An exposed hydrophobic patch surrounded by charged groups poses an awkward problem: a binder has to cover the greasy part without stranding the charges beside it. This site, where a loop meets helices on an AlpA family phage regulatory protein from Enterobacterales, was of that kind, and the binder was a nanobody. All structures and binding changes below came from computational prediction, with nothing measured at the bench.

Target: MNNNISETYGLLPKTGFVRQRTLMPCLPFSHATLWRRVSAGTFPKPVKISAKITAWRAEDIRDWMNEQNSFYLN

Starting nanobody: QVQLVETGGGLVQAGGSLRLSCATSGFISWNYIAGWYRQAPGKERELVASITGARRTNYADSVKGRFTISRDNAKNTISLEMNSLKPDDTAVYYCNIRDKHDPSDNNWGQGTQVTVSS

Modelled complex:
Amino acid sequence: MNNNISETYGLLPKTGFVRQRTLMPCLPFSHATLWRRVSAGTFPKPVKISAKITAWRAEDIRDWMNEQNSFYLN
Amino acid sequence: QVQLVETGGGLVQAGGSLRLSCATSGFISWNYIAGWYRQAPGKERELVASITGARRTNYADSVKGRFTISRDNAKNTISLEMNSLKPDDTAVYYCNIRDKHDPSDNNWGQGTQVTVSS
């Protein structure tokens, strides 16, 4: 995909924290599936940054993505 | 806190095999690093094997090629398959899970004895 959606989709920082709104365009599944996978231990759980802010560490998401790619590269 | 119960220890002759199992009372998050440690009499507790949520493993040099760690998040179970056992493997084996980001979330089992006779 090489349109505007492709250029925006998958823009995950290398470090730092991302909230769900920024994370979802990087993922191939719904927010319902996201939380199911967190609960099943097959996707990184978020950290609580403050009482009202829950976010994922970008490094954990990238580590998870690399695990998924291993099936297609070897 | 999460409770851990180890099973599968016992007496085995050198060259034999054992499979240790660790049942957890709670969910094993992807963020947890799971591990097996051991402590022989008069020695410090040492890492034997660890496994991350991404399934990356690390082994002590003394057990590489003989031991295999695995985790099954659906069953809340961490396992250690031990092959080609040596008398030097005799120790109490402890299961551990810890959050890779929160040092206060660190949980230990009570241990299971493994004894390898010559």

Numbering runs sequentially along each chain rather than following an antibody scheme. Every substitution was in the nanobody, and each round was compared with the working design, the best up to that point.

Round 1 combined S29L in CDR1 with D99G in CDR3. Ser29 had grazed the target's Gly41 and Lys45, while Asp99 formed a salt bridge with that lysine. Computed binding went down, and the variant could not be placed reliably. Losing the charge pair or loosening CDR3 with glycine may have contributed, as may the bulkier leucine.

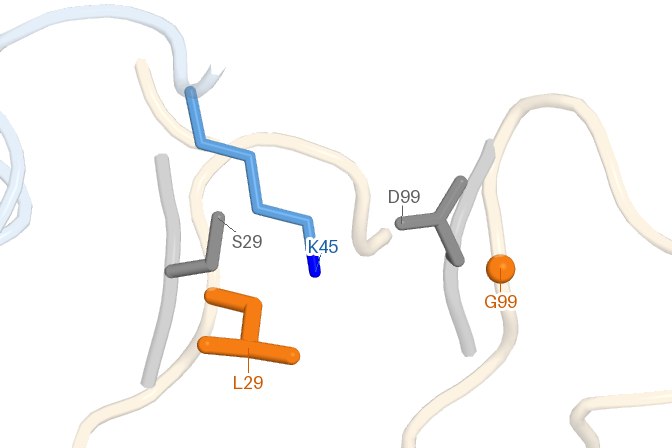
S29L and D99G laid onto the earlier pose near target Lys45, with old side chains gray, new ones orange and target residues blue. Only one of the repeated predictions is pictured each time, with dashes for its possible hydrogen bonds; the text goes by what most predictions agree on, which may be fewer bonds.

Round 2 made a single CDR1 substitution, F27V, at a ring that rested against target Gly41. Predicted affinity increased, and this became the working design. Val27 sat against the neighbouring Ala40, suggesting that a compact hydrophobic side chain fitted this helix end better than an aromatic one.

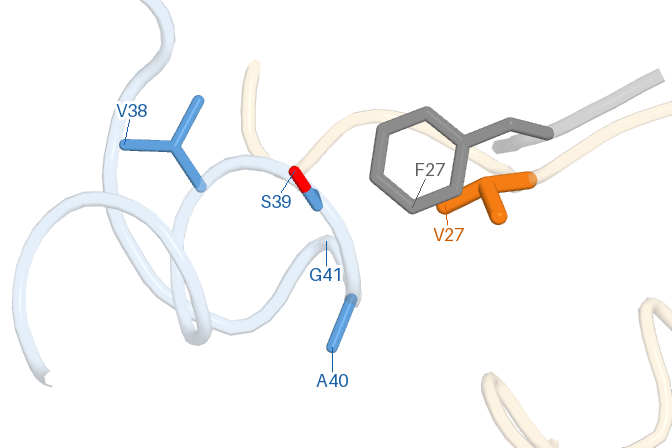
F27V beside target Ser39, Ala40 and Gly41.

Round 3 paired W30Y in CDR1 with A54S in CDR2. Trp30 spanned the target's Thr42, Phe43, Pro44, Asp60, Asp63 and Trp64, and Ala54 touched Glu67. The modelled interaction got weaker. Tyr30 hydrogen-bonded to Glu67 but no longer reached either aspartate, Ser54 kept the alanine's contact, and the nanobody's Arg56 lost its salt bridge to Asp63. One new hydrogen bond perhaps could not repay those losses.

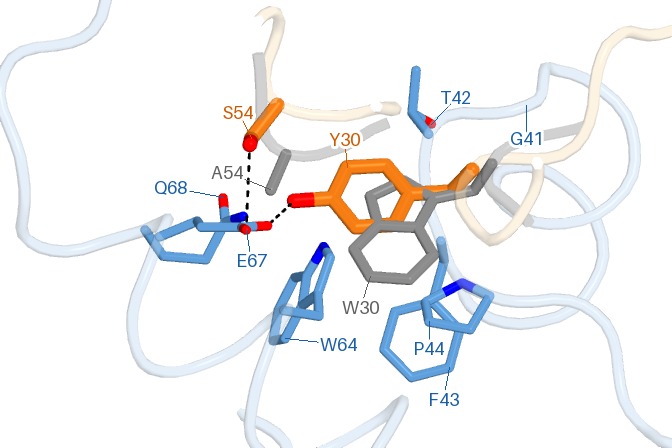
W30Y and A54S near target Phe43, Pro44, Trp64 and Glu67.

In round 4 came I28D in CDR1 and H101W in CDR3. Ile28 only brushed target Gly41, whereas His101 lay against Arg57 and Asp60 and hydrogen-bonded to the latter. Computed binding fell sharply, leaving no trustworthy pose. Tryptophan may have been too large for the histidine's polar niche, though the new aspartate could also have been responsible.

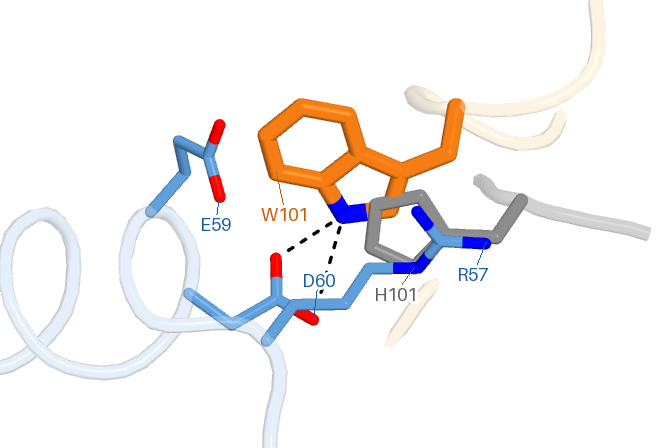
H101W beside target Arg57, Glu59 and Asp60.

Round 5 again replaced the broadly contacting Trp30, combining W30Y with R55T in CDR2, where the arginine hardly reached target Glu67. The pair was predicted to weaken binding. Yet Tyr30, Thr55 and the Ala54 backbone all hydrogen-bonded to Glu67, and the nanobody's Asn31 gained a bond to Asp60. The contacts did not explain the decline, a reminder that extra hydrogen bonds can merely replace bonds to water.

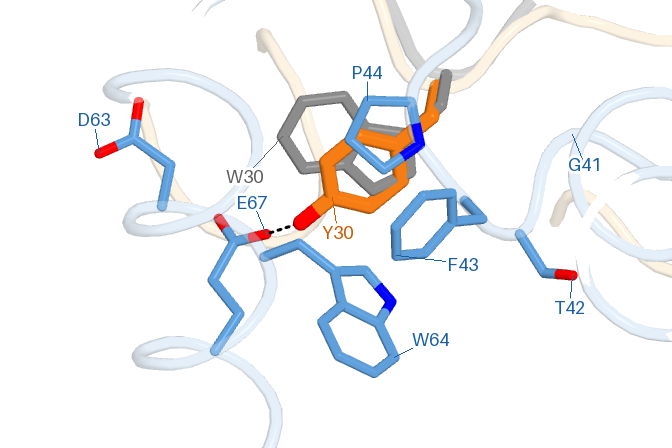
W30Y among target Phe43, Pro44, Trp64 and Glu67.

Round 6 introduced two positive charges, W30K and D99R. Trp30 covered the target's hydrophobic patch, and Asp99 by then made only marginal contact with Lys45. Predicted affinity decreased steeply, and no dependable pose emerged. Lysine was probably a poor replacement for a flat ring, and arginine may have been repelled by Lys45.

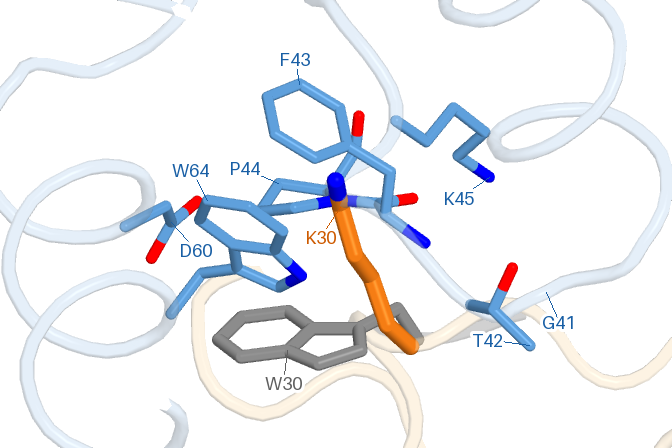
W30K laid onto the earlier pose near target Phe43, Pro44 and Trp64.

Round 7 put W30Y together with R55F, again exchanging the tryptophan on the patch and the arginine at the fringe of target Glu67. Computed binding went up, and both were carried forward. Tyr30 hydrogen-bonded to Glu67, while Phe55 had no consistent partner. Elsewhere Val27 moved from Ala40 to Ser39, Ser29 met Lys45, Asn31 bonded to Asp60, and Arg56 lost its salt bridge. Since the same tyrosine had fared worse in other company, Phe55 probably helped, though the contacts did not show how.

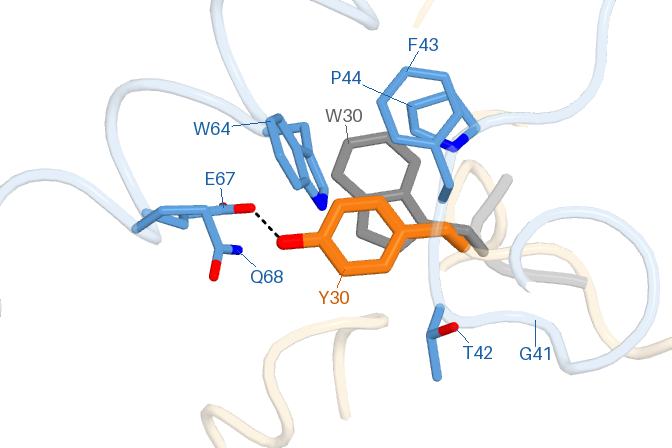
W30Y beside target Phe43, Pro44, Trp64 and Glu67.

Round 8 combined the reversion Y30W with T52Y in CDR2. Tyr30 had been on the patch and bonded to target Glu67, while Thr52 made no lasting contact. The modelled interaction got stronger, giving a new working design. Trp30 covered the patch along with Asp63 and Glu67, and Tyr52 leaned on Asp63 and hydrogen-bonded to it. Phe55 and the Ala54 backbone also engaged Glu67, and Val27 returned to Ala40. Wider coverage of the acidic helix was a likely benefit, but neither substitution could be credited alone.

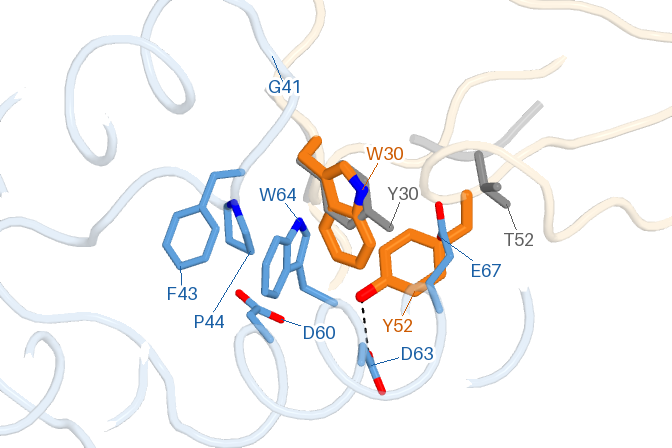
Y30W and T52Y near target Pro44, Asp63, Trp64 and Glu67.

Round 9 tested V27F with K100R in CDR3. Val27 touched target Ala40, and Lys100 was then paired with Asp63. Predicted affinity decreased by a wide margin. Arg100 preserved the salt bridge, and Phe27 lay against Ser39 instead of Ala40. A poorly fitting ring would agree with round 2, although the arginine could not be cleared.

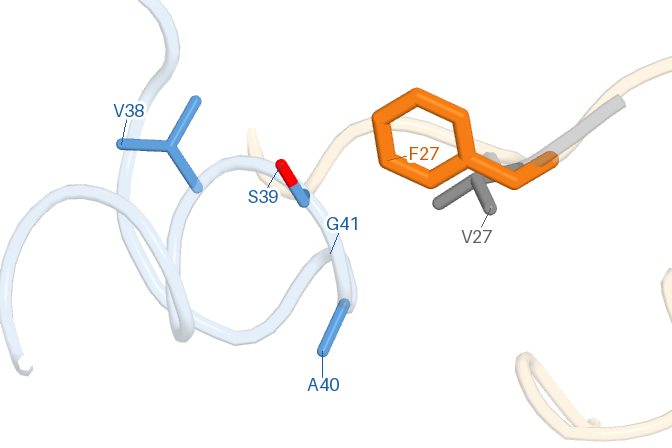
V27F beside target Ser39, Ala40 and Gly41.

In round 10, W30Y was accompanied by A54G. Trp30 stretched from the target loop to Asp63 and Glu67, and Ala54 bonded to Glu67 through its backbone. Computed binding dropped. Gly54 retained that bond, and Tyr30 added its own to Glu67 but gave up Asp63. The smaller ring or a more flexible CDR2 might have been the cost.

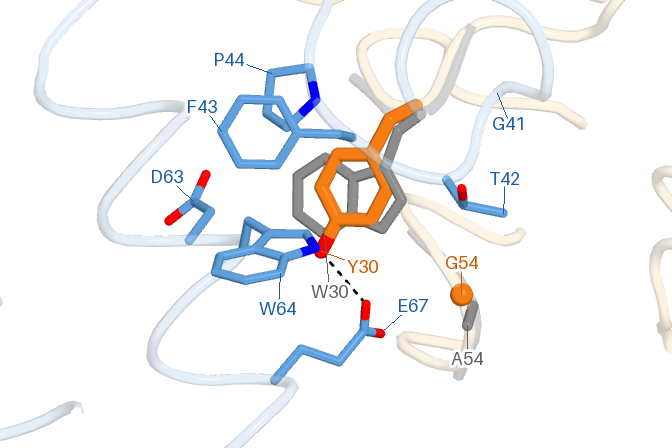
W30Y and A54G near target Pro44, Asp63, Trp64 and Glu67.

Round 11 brought Y32R in CDR1 and K100E. Tyr32 lay along target Lys45, and Lys100 formed its salt bridge with Asp63. These were predicted to weaken binding greatly. Neither new residue held a contact, the pose shifted, and Val27 and Ser29 lost their partners. Each substitution put a like charge where the target residue had been engaged, so repulsion was a plausible cause.

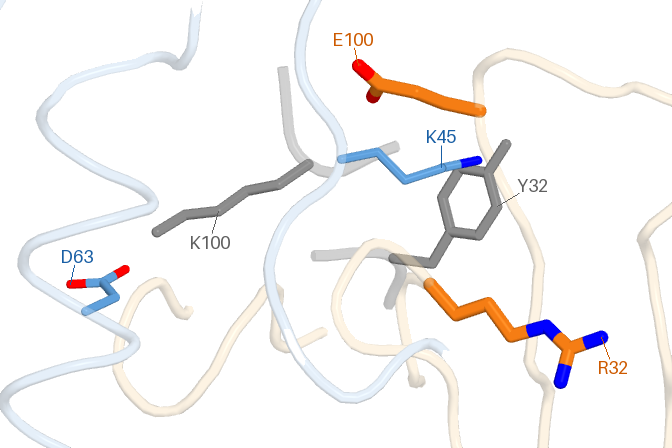
Y32R and K100E with target Lys45 and Asp63.

Round 12 changed CDR2 with G53N and R56K. Gly53 only skimmed target Glu67, but Arg56 lay against Asp63, hydrogen-bonded to its backbone and formed a salt bridge with Glu67. The modelled interaction got much weaker. Asn53 remained peripheral, and Lys56 found no stable partner. Charge alone seemed insufficient, as lysine lacks the broad guanidinium group that can serve two partners, though replacing glycine may also have strained the loop.

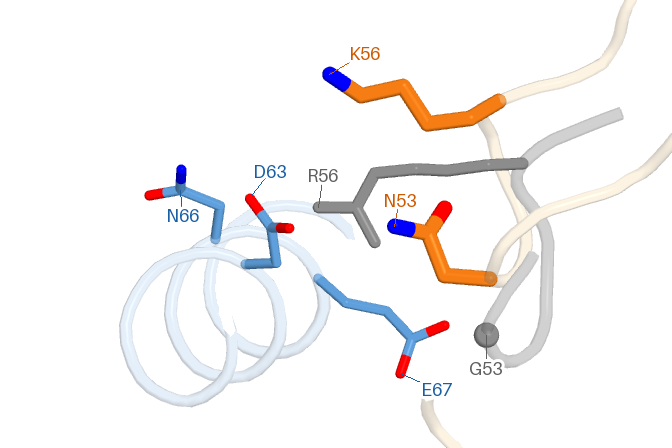
G53N and R56K near target Asp63, Asn66 and Glu67.

Round 13 turned to CDR1 with V27G and S29N, whose original residues touched target Ala40 and Lys45 respectively. Computed binding went down substantially. Gly27 made no steady contact, and although Asn29 still met Lys45, the nanobody's Tyr32 no longer did. Position 27 apparently needed some side chain, and the asparagine may have disturbed its neighbours.

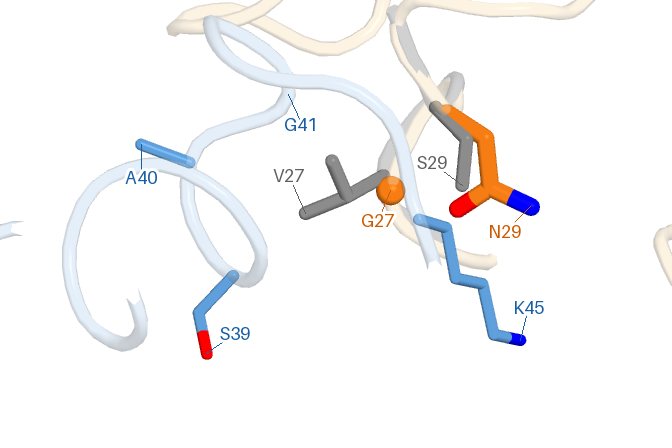
V27G and S29N near target Ala40, Gly41 and Lys45.

Round 14 was S104N alone, at a CDR3 position with no regular target contact. Predicted affinity stayed about the same, and the substitution was not kept. Asn104 also stayed clear of the target, and an added contact between Val27 and target Ser39 made no evident difference.

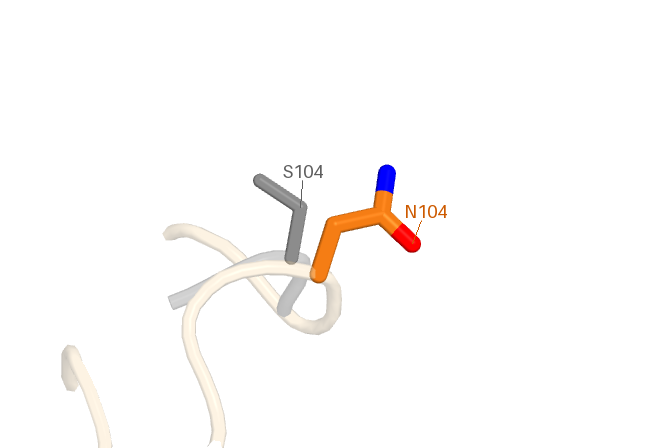
S104N, with no target residue close enough to be drawn.

Round 15 paired Y52L with D105Y in CDR3. Tyr52 was hydrogen-bonded to target Asp63, and Asp105 formed a salt bridge with Lys45. The modelled interaction weakened markedly. Leu52 scarcely reached Glu67, and Tyr105 had no firm contact. New salt bridges from Arg56 to Asp63 and from Lys100 to Asp60 apparently could not compensate for the two lost polar anchors.

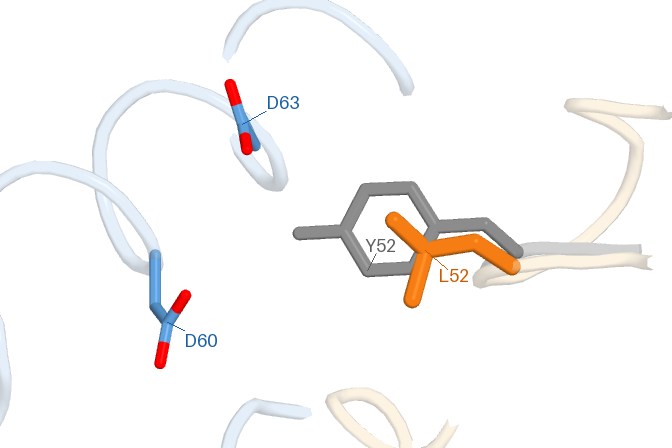
Y52L near target Asp60 and Asp63.

Round 16 made W30D and Y32P, removing the rings that covered the target's patch and Lys45. Predicted affinity decreased heavily, with no credible pose to inspect. Aspartate would have brought negative charge toward an acidic helix, and proline could have distorted CDR1.

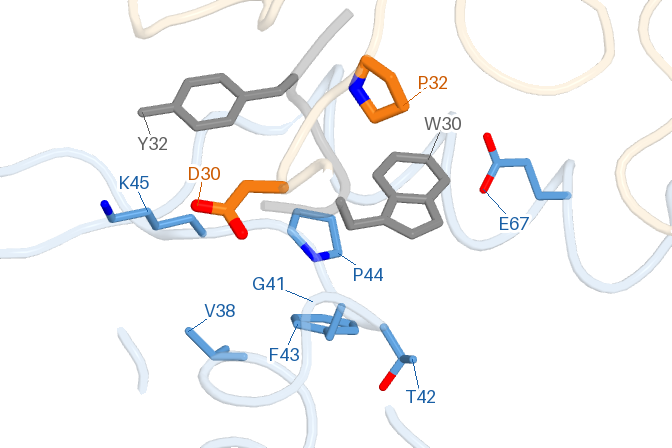
W30D and Y32P near target Phe43, Pro44, Lys45 and Glu67.

The best design overall was the one from round 8, differing from the start by F27V, T52Y and R55F. Its computed binding was far stronger than the starting nanobody's, and its interface was predicted with moderate confidence.

Final nanobody: QVQLVETGGGLVQAGGSLRLSCATSGVISWNYIAGWYRQAPGKERELVASIYGAFRTNYADSVKGRFTISRDNAKNTISLEMNSLKPDDTAVYYCNIRDKHDPSDNNWGQGTQVTVSS

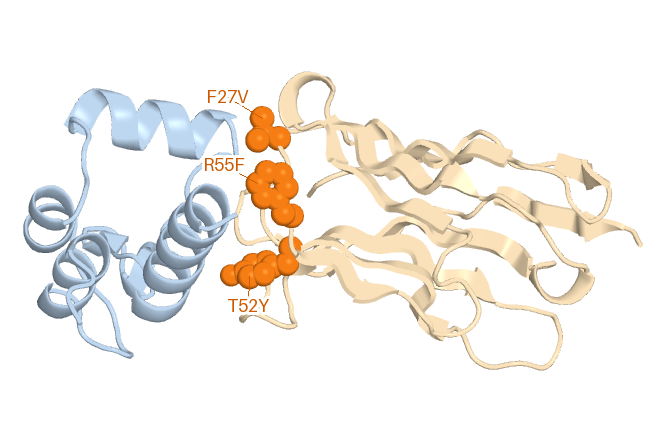
The final complex, with the target pale blue, the nanobody pale orange and the side chains that differ from the start as orange spheres.

The predictions favored a large aromatic at nanobody position 30 over the target's Phe43, Pro44 and Trp64, with tryptophan in the best design and tyrosine workable in one combination. They favored a compact hydrophobe such as valine at 27, beside Ala40. The acidic helix was best served by hydrogen-bond donors and positive charges: Asn31 and His101 for target Asp60, Tyr52 and Lys100 for Asp63, and Arg56 linking Asp63 to Glu67, with Phe55 alongside. Target Lys45 was held by Ser29, Tyr32 and the negative Asp105, while Asn31 and framework Asn73 bonded to the target loop's backbone.

The predictions argued against charge at position 30, like charges facing Lys45 or Asp63, phenylalanine or glycine at 27, and assuming that lysine and arginine are interchangeable. Most of those warnings came from paired substitutions, so they apply more firmly to the combinations than to any one residue.